Substitutions in an antibody Fv against peptidyl-tRNA hydrolase

This site on peptidyl-tRNA hydrolase poses a problem of mixed chemistry. A loop of nonpolar and uncharged polar residues lies beside helices bearing lysine and histidine, so a binder must cover oily surface without stripping water from polar groups and leaving them unpaired. All structures and changes in binding described here come from computation, with no measurement behind them.

Target sequence: MKQVIVVRSDLKIGKGKLSAHVAHASLEGYKLAKAKDAEIVGEWEREGQKKVVVKVKDEAEMLELYEQAKRARVPCALIRDAGLTQIAPGTITALAVGPWTDAEVDRLTGHLKLL

Starting Fv: VH: QVQLVQSGAEVKKPGASVKVSCKASGYTFTDSILNWVRQAPGQGLEWMGWINPKNGKTNYAQKVQGRVTMTADTSTSTAYMDLRSLRSDDTAVYYCARFDQEDDDGVTEVWGQGTTVTVSS VL: DIVMTQTPLSLSVTPGQPASISCKSSQSLLDKFGERLLYWYLQKPGQPPQLLIYKVSNRLSGVPDRFSGSGSGTDFTLKISRVEAEDVGIYYCMQALQPPATFGQGTKVEIK

This is the structural model for those sequences.
């Protein structure tokens, strides 16, 4: 079992903000996956909660991946920034895929470069 | 270095309009929103709105909604604030500002020098 | 709208003595990423506002370490450990959690 967190390489945000967004995405993905299949999530927890952070170039690639994950019925969470932040309010910043089976997550994300 | 340079002072009569410019340099103009803030004489700071130069989207403070138009010209890296139907209580210094930008090297925030608009009858 | 309330509105301080400014927000300034979006500015006479402290407690580069920020939930404090002549001006707190961005009323700091 693994979870993949997808970030955008075109966003100019600091390491602290990026790290917070990745952490938030991980938790939202976990909640959605647990609601769908607590047994799969339980196995991921027992295995040590494997997480991988990968990148896409822009919003269009992230949205395409999100739609692919939804179509494949893999739990996923899309993260938007809010308020009067460094970037425009509502900007898509991260996508969590899983935690779910390695095979299903790899089919969606296995071609993406590590961060 | 990041700079925001504003147009010069304006004197207007009630009912007129004013258009303040804010020229950005030292960063990619479309990467961040620009805020407009005003300050009446002897008063505090009042946020007026923001513009996203990337797509032209805006958000205006309710107090000025319907009287203000914020625009951005990406070819000149210049933002504009157009305030119509001026009243005497619109007399203020008007600032453009890029609020905190945090990257690996730290935080920057930049304000324009301010544009004094005087509305008098 | 989030209301920002500063106290006091005016301070007269003997040089070298401490000063403390309070800012209260009408609601929590915590965002969903764990950041508290509260900012402190100094406006010197005839100048635009200058950022001193971002996200409650972080000094901007070049700001003297005699300035410190703290706070929780809705209660925030700016402290100046030893006020100097160059610290004269009006101090504002601001929230950037949601539009409209809102400022406190300002605290005028003067030297006795």
């Amino acid at each position: 079992m693994k979870q993949v967190i997808v970030v955008r390489s075109d966003l100019k945000i600091g390491k602290g903000k990026l790290s917070a967004h990745v952490a938030h995405a991980s938790l939202e993905g976990y909640k959605l996956a647990k609601a769908k299949d607590a047994e799969i999530v339980g196995e991921w927890e027992r295995e040590g909660q494997k997480k991988v952070v990968v990148k896409v170039k822009d919003e269009a690639e992230m949205l395409e991946l999100y739609e692919q994950a939804k179509r494949a019925r893999v739990p996923c969470a899309l993260i938007r920034d809010a308020g009067l932040t460094q970037i425009a309010p509502g900007t898509i910043t991260a996508l969590a895929v899983g935690p779910w089976t390695d095979a299903e997550v790899d089919r969606l994300t296995g071609h993406l470069k590590l961060l | 270095q990041v700079q925001l340079v504003q147009s010069g002072a304006e004197v207007k009569k009630p009912g007129a309009s004013v258009k303040v410019s804010c020229k950005a340099s030292g960063y990619t103009f479309t990467d961040s929103i620009l805020n407009w803030v005003r300050q009446a004489p002897g008063q505090g700071l009042e946020w007026m709105g923001w513009i996203n130069p990337k797509n032209g989207k805006t958000n205006y403070a309710q107090k000025v909604q319907g009287r203000v138009t914020m625009t951005a010209d990406t070819s000149t890296s210049t933002a504009y604030m157009d305030l119509r139907s001026l009243r005497s209580d619109d007399t203020a210094v008007y600032y453009c500002a890029r609020f905190d930008q945090e990257d690996d090297d730290g935080v920057t925030e930049v304000w324009g020098q301010g544009t004094t608009v005087t509305v008098s009858s | 709208d989030i209301v920002m309330t500063q106290t006091p509105l005016s301070l007269s301080v003997t040089p070298g003595q401490p000063a403390s400014i309070s800012c209260k927000s009408s609601q929590s300034l915590l965002d969903k990423f764990g950041e508290r979006l509260l900012y402190w500015y100094l406006q010197k006479p005839g100048q635009p506002p200058q950022l001193l402290i971002y996200k409650v407690s972080n000094r901007l580069s070049g700001v003297p370490d005699r300035f410190s920020g703290s706070g929780s939930g809705t209660d925030f404090t700016l402290k100046i450990s030893r006020v100097e002549a160059e610290d004269v001006g009006i101090y504002y707190c601001m929230q950037a959690l949601q539009p409209p961005a809102t400022f406190g009323q300002g605290t005028k700091v003067e030297i006795k």

Antibody residues are marked HC (heavy chain) or LC (light chain) and numbered sequentially along each chain, rather than by an antibody scheme. Unmarked residues belong to the target. Each round is compared with the parent, the best design so far.

Round 1. LC K32P ranks far better than the starting Fv and becomes the parent. The starting design has no reliable placement on the target, whereas this variant settles with LC Pro32 against Ala82. Proline may stiffen CDR-L1, and removing a positive charge may suit a site with basic residues of its own.

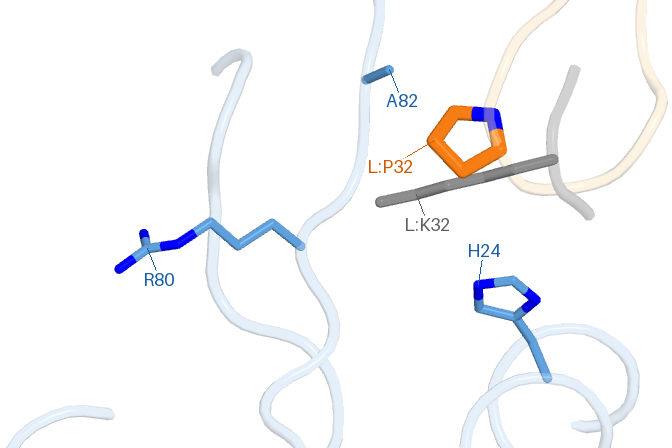
LC K32P near target His24, Arg80 and Ala82, with the old side chain gray, the new one orange and the target residues blue. In every panel, a dashed line is a polar contact in that particular model; the discussion ignores those that don't recur across predictions.

Round 2. HC S32Y ranks about the same, so the parent stays. Serine and tyrosine both rest against Gln86. Elsewhere, LC Phe33 gains contact with Arg80, while HC Asn35 loses its hydrogen bond to the Leu84 backbone. HC Lys54 escapes the like charge of Arg8 but gives up a salt bridge to Asp10, so gains and losses may cancel.

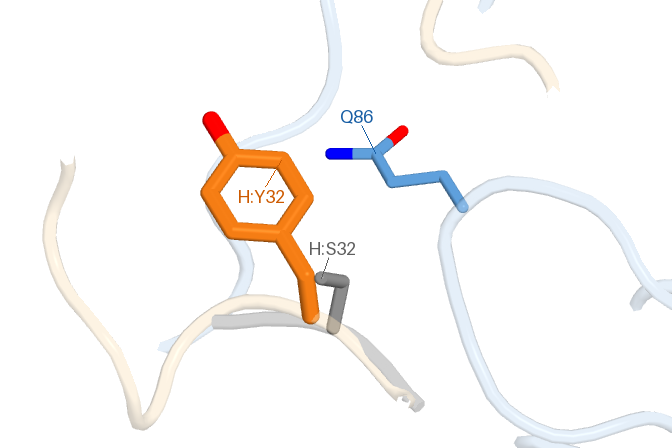
HC S32Y beside target Gln86.

Round 3. HC I33N with LC F33L gives a far poorer predicted binder and is dropped. HC Ile33 lies against Leu84 and Ala88 and shares a backbone hydrogen bond with Gln86; asparagine only grazes Ile87 and Ala88. At LC 33, leucine keeps the contacts with His21 and His24 but trades Ile79 for Ala20. Poorer nonpolar packing at either position could explain the result.

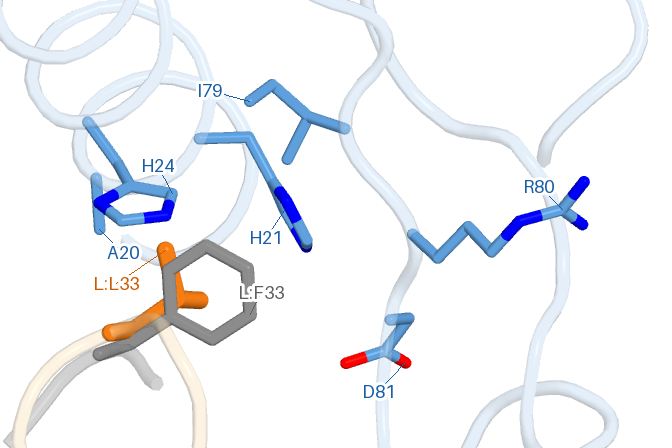
LC F33L among target Ala20, His21, His24 and Ile79.

Round 4. Together, HC D104E and LC A101L rank far worse, and neither is kept. In the parent, HC Asp104 forms a salt bridge with Lys15 and a hydrogen bond to its backbone, while LC Ala101 just reaches Leu84. The variant cannot be placed reliably. Glutamate keeps the charge but may be too long, or leucine may crowd the space near Leu84.

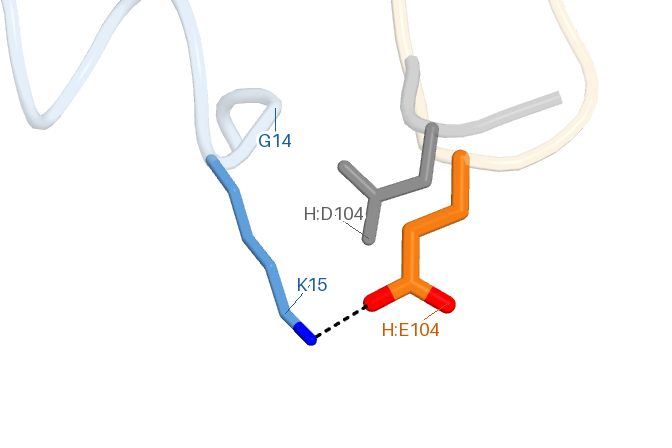
HC D104E near target Gly14 and Lys15.

Round 5. HC Q101E plus LC P99Q is expected to reduce affinity, so the parent stands. HC 101 exchanges packing against Gln86 for a hydrogen bond to it from the antibody backbone, and LC 99 shifts from Leu84 to Pro89. Leu84 also loses HC Ile33 and HC Asn35 as partners, though it gains LC Tyr39. The cost may lie in a looser CDR-L3 without this proline, or in the added charge.

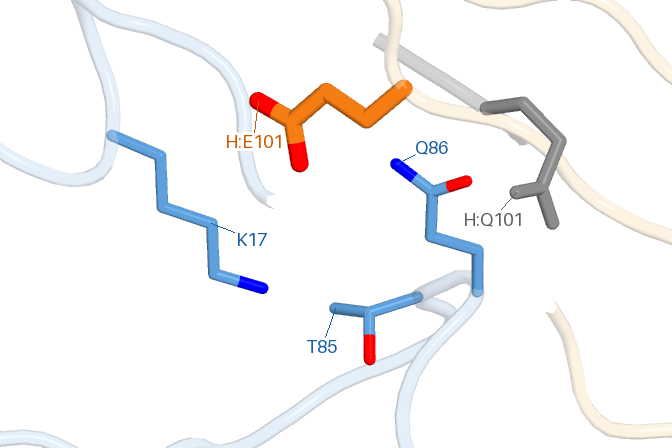
HC Q101E with target Lys17, Thr85 and Gln86.

Round 6. HC N35R with HC D104S is predicted to be very harmful and is discarded. The parent uses HC Asn35 to bond to the Leu84 backbone and HC Asp104 to hold Lys15, but no dependable complex emerges for the variant. Arginine may be too bulky so near the target loop, and serine cannot form a salt bridge. Either could be responsible.

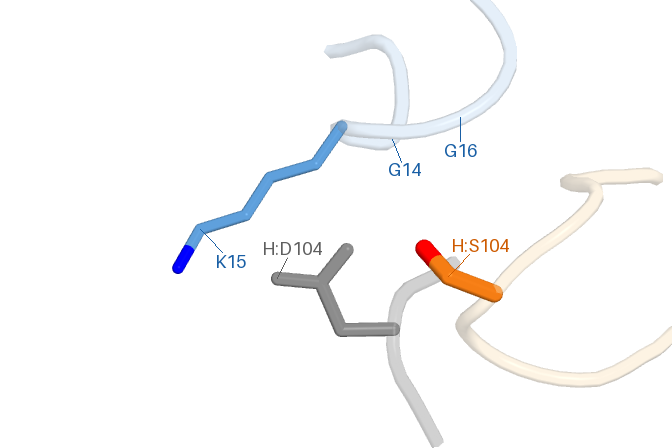
HC D104S beside target Gly14, Lys15 and Gly16.

Round 7. LC A96Y and LC L97S rank far worse as a pair and are set aside. In the parent, these CDR-L3 positions form backbone-to-backbone hydrogen bonds with Leu84 and Gly83, respectively. Those bonds vanish: tyrosine leans on Thr85 and serine hardly reaches Ala82. Side chains can disturb backbone pairing by changing how a loop sits, which probably happens here.

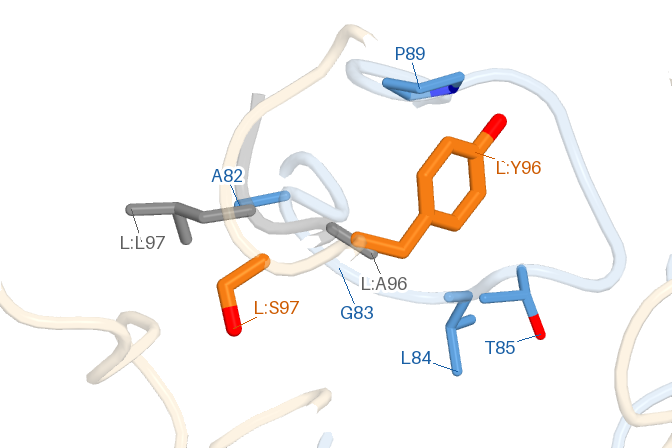
LC A96Y and LC L97S with target Ala82, Gly83, Leu84 and Thr85.

Round 8. HC S32Y with HC N52D is a better predicted binder, and both substitutions enter the parent. HC 32 still lies against Gln86, and HC 52 still only brushes Ala88. Nearby, the HC Asp31 backbone gains a hydrogen bond to Gln86, HC Ile33 shifts from Leu84 to Ile87, and LC Pro99 reaches Pro89, although the HC Asn35 bond is lost. Since tyrosine alone is neutral in round 2, the aspartate appears to matter, by itself or together with tyrosine, perhaps by adjusting the neighbouring loops.

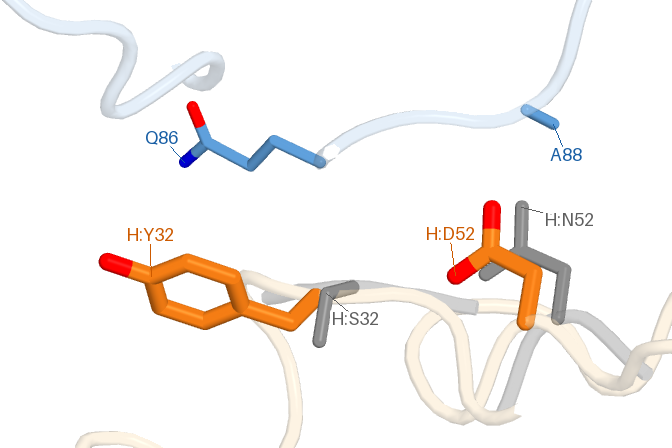
HC S32Y and HC N52D near target Gln86 and Ala88.

Round 9. LC A96D is expected to reduce affinity sharply and is not kept. Aspartate preserves alanine's backbone bond to Leu84 and adds bonding and packing around Gly83 and Leu84, while HC Trp50 leaves Leu84 and LC Pro32 leaves Ala82. Burying a charge beside a leucine probably costs more than the new contacts repay.

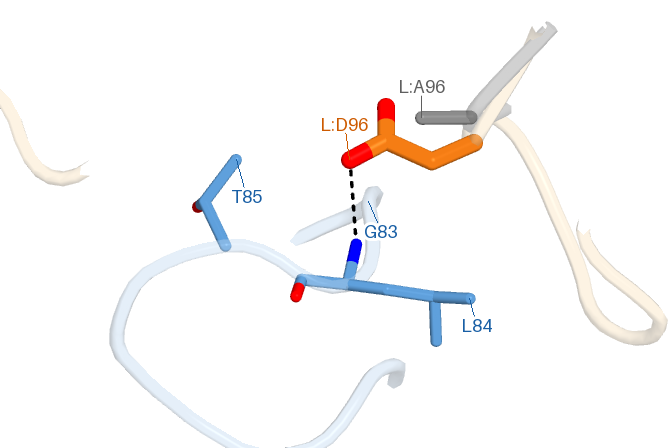
LC A96D beside target Gly83, Leu84 and Thr85.

Round 10. HC F99L with HC D100H ranks worse, leaving the parent unchanged. The old residues skim Leu84 and Gln86, respectively, and the new ones make equally faint contact with Thr85 and Gln86. Gln86 swaps its hydrogen bond with HC Asp31 for one with HC Glu102, and LC Pro99 loses Pro89. These shifts do not clearly explain the decline.

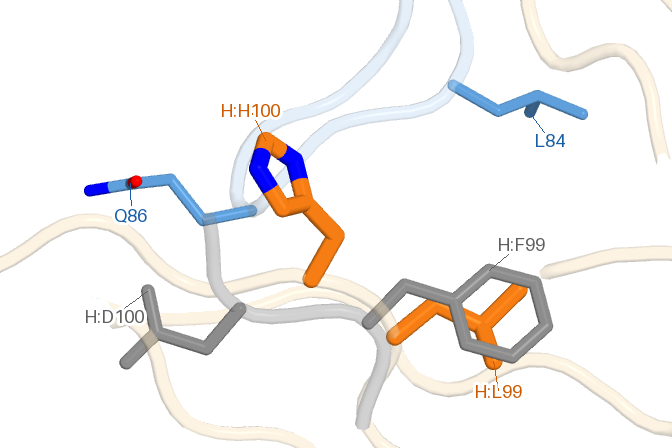
HC F99L and HC D100H near target Leu84 and Gln86.

Round 11. HC T58S is predicted to be harmless but no real help, so it is not adopted. Neither residue makes lasting contact with the target, which may be why the methyl group is dispensable. HC Trp47 gains contact with Leu84 without evident benefit.

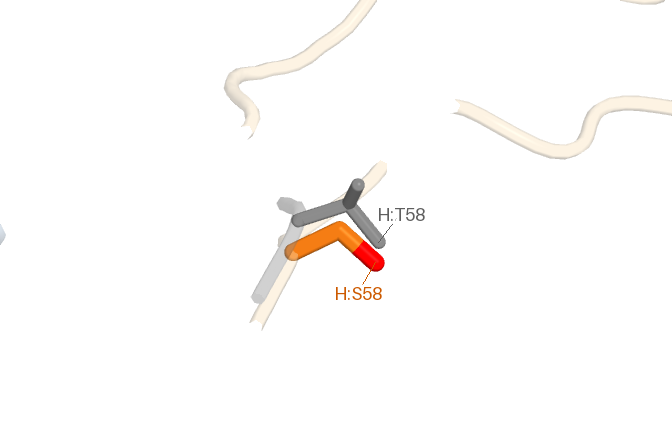
HC T58S, with no target residue close enough to draw.

Round 12. Combining HC Y32S with LC A101P yields a poorer predicted binder, and the parent is retained. Serine only grazes Gln86 where tyrosine packs against it, and the HC Asp31 bond to Gln86 disappears. Proline presses on Leu84 more than alanine does, and HC Lys54 again comes near Arg8. Weaker support for Gln86 and crowding at Leu84 are both plausible causes.

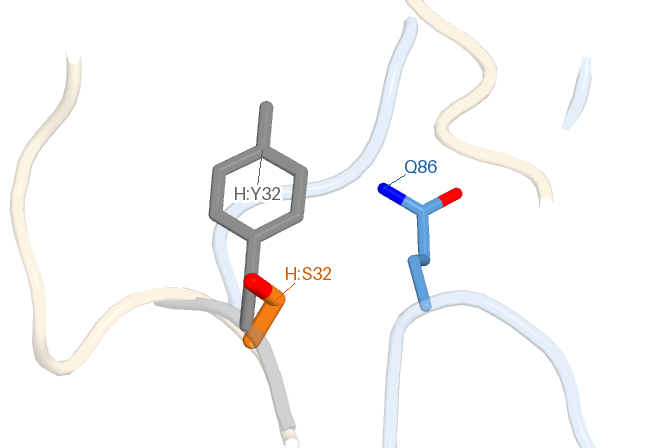
HC Y32S beside target Gln86.

Round 13. LC A101I ranks worse and is dropped. Isoleucine packs against Leu84, which alanine scarcely touches, and no other contacts change. This single substitution suggests that the position needs to stay small, in keeping with the leucine and proline variants of rounds 4 and 12.

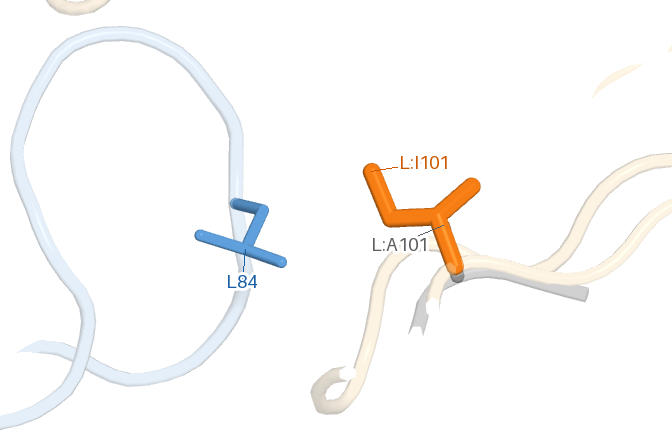
LC A101I next to target Leu84.

Round 14. HC E109A with LC L29V is expected to enhance affinity, and the pair is carried forward. Neither position has a persistent target contact before or after. However, HC Ile33, HC Trp47 and HC Phe99 now close around Leu84. The benefit is probably indirect, through the shape of CDR-H3 or CDR-L1, and cannot be assigned to either substitution.

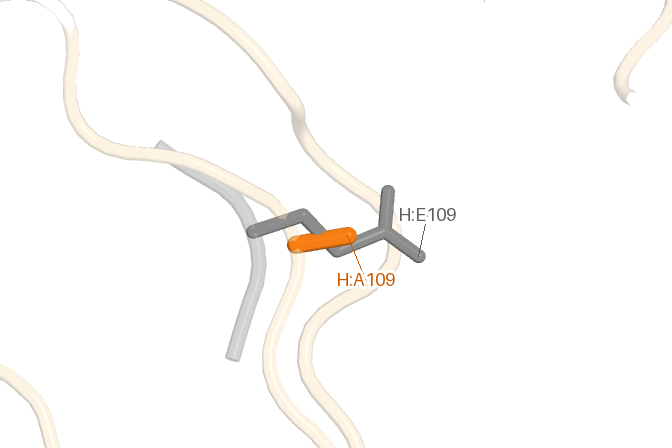
HC E109A, with no target residue near enough to show.

Round 15. LC L97Y is predicted to be harmful, so leucine stays. Both residues make the same backbone hydrogen bond with Gly83, and the contacts leave the difference unexplained.

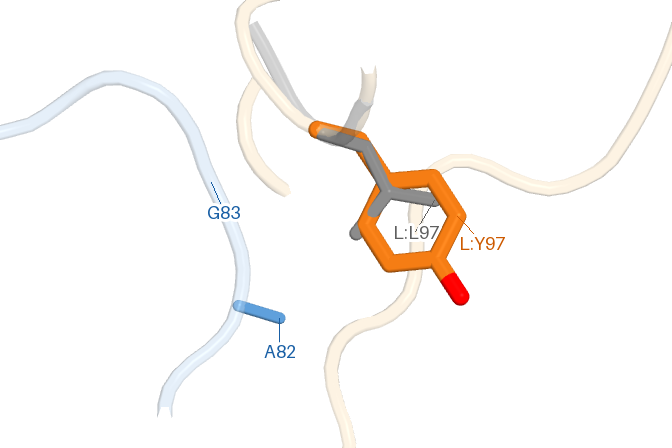
LC L97Y near target Ala82 and Gly83.

Round 16. HC I33E with HC D104N ranks far worse and is discarded. In the parent, HC Ile33 fits against Leu84, Ile87 and Ala88, while HC Asp104 lies along Gly14 and Lys15 and bonds to the Lys15 backbone. The variant has no trustworthy docked position. Glutamate would bring charge into a nonpolar patch, and asparagine would remove it from beside a lysine; either may be costly.

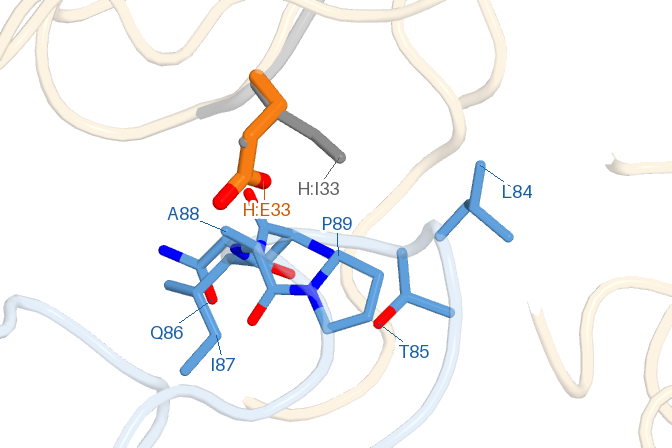
HC I33E laid onto the earlier design's pose, with target Leu84 through Pro89.

The best design overall is the parent from round 14, which ranks far better than the start and has a confidently predicted interface. It carries HC S32Y, HC N52D, HC E109A, LC L29V and LC K32P.

Final Fv: VH: QVQLVQSGAEVKKPGASVKVSCKASGYTFTDYILNWVRQAPGQGLEWMGWIDPKNGKTNYAQKVQGRVTMTADTSTSTAYMDLRSLRSDDTAVYYCARFDQEDDDGVTAVWGQGTTVTVSS VL: DIVMTQTPLSLSVTPGQPASISCKSSQSVLDPFGERLLYWYLQKPGQPPQLLIYKVSNRLSGVPDRFSGSGSGTDFTLKISRVEAEDVGIYYCMQALQPPATFGQGTKVEIK

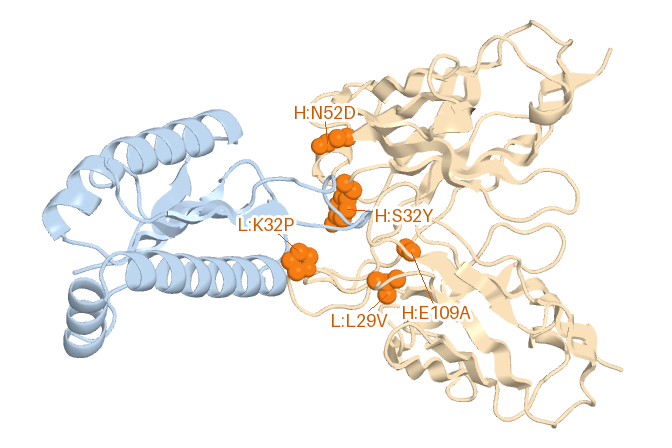
The whole final complex, with the target pale blue, the binder pale orange and side chains that differ from the start as orange spheres.

The predictions favor a binder that surrounds Leu84 with nonpolar side chains and pairs with the backbone of its loop. HC Ile33, HC Trp47, HC Trp50, HC Phe99 and LC Pro99 supply the packing, while the backbones of LC Leu97, LC Ala96 and HC Ile33 bond to Gly83, Leu84 and Gln86, respectively. Around this core, the clearest preference is for proline at LC 32, against Ala82. Paired substitutions also point, less firmly, to an aromatic ring at LC 33 by His21, His24 and Ile79, a short acidic side chain at HC 104 by Lys15, and HC Tyr32 on Gln86 in company with HC Asp52.

The predictions disfavor a negative charge at LC 96, extra bulk at LC 101 and tyrosine at LC 97. Polar replacements at HC 33 and departures from aspartate at HC 104 also look costly, though each is tested only alongside another change. Added contact is not enough here: the better-ranked designs keep the surroundings of Leu84 uncharged and uncrowded, with the backbone pairing intact.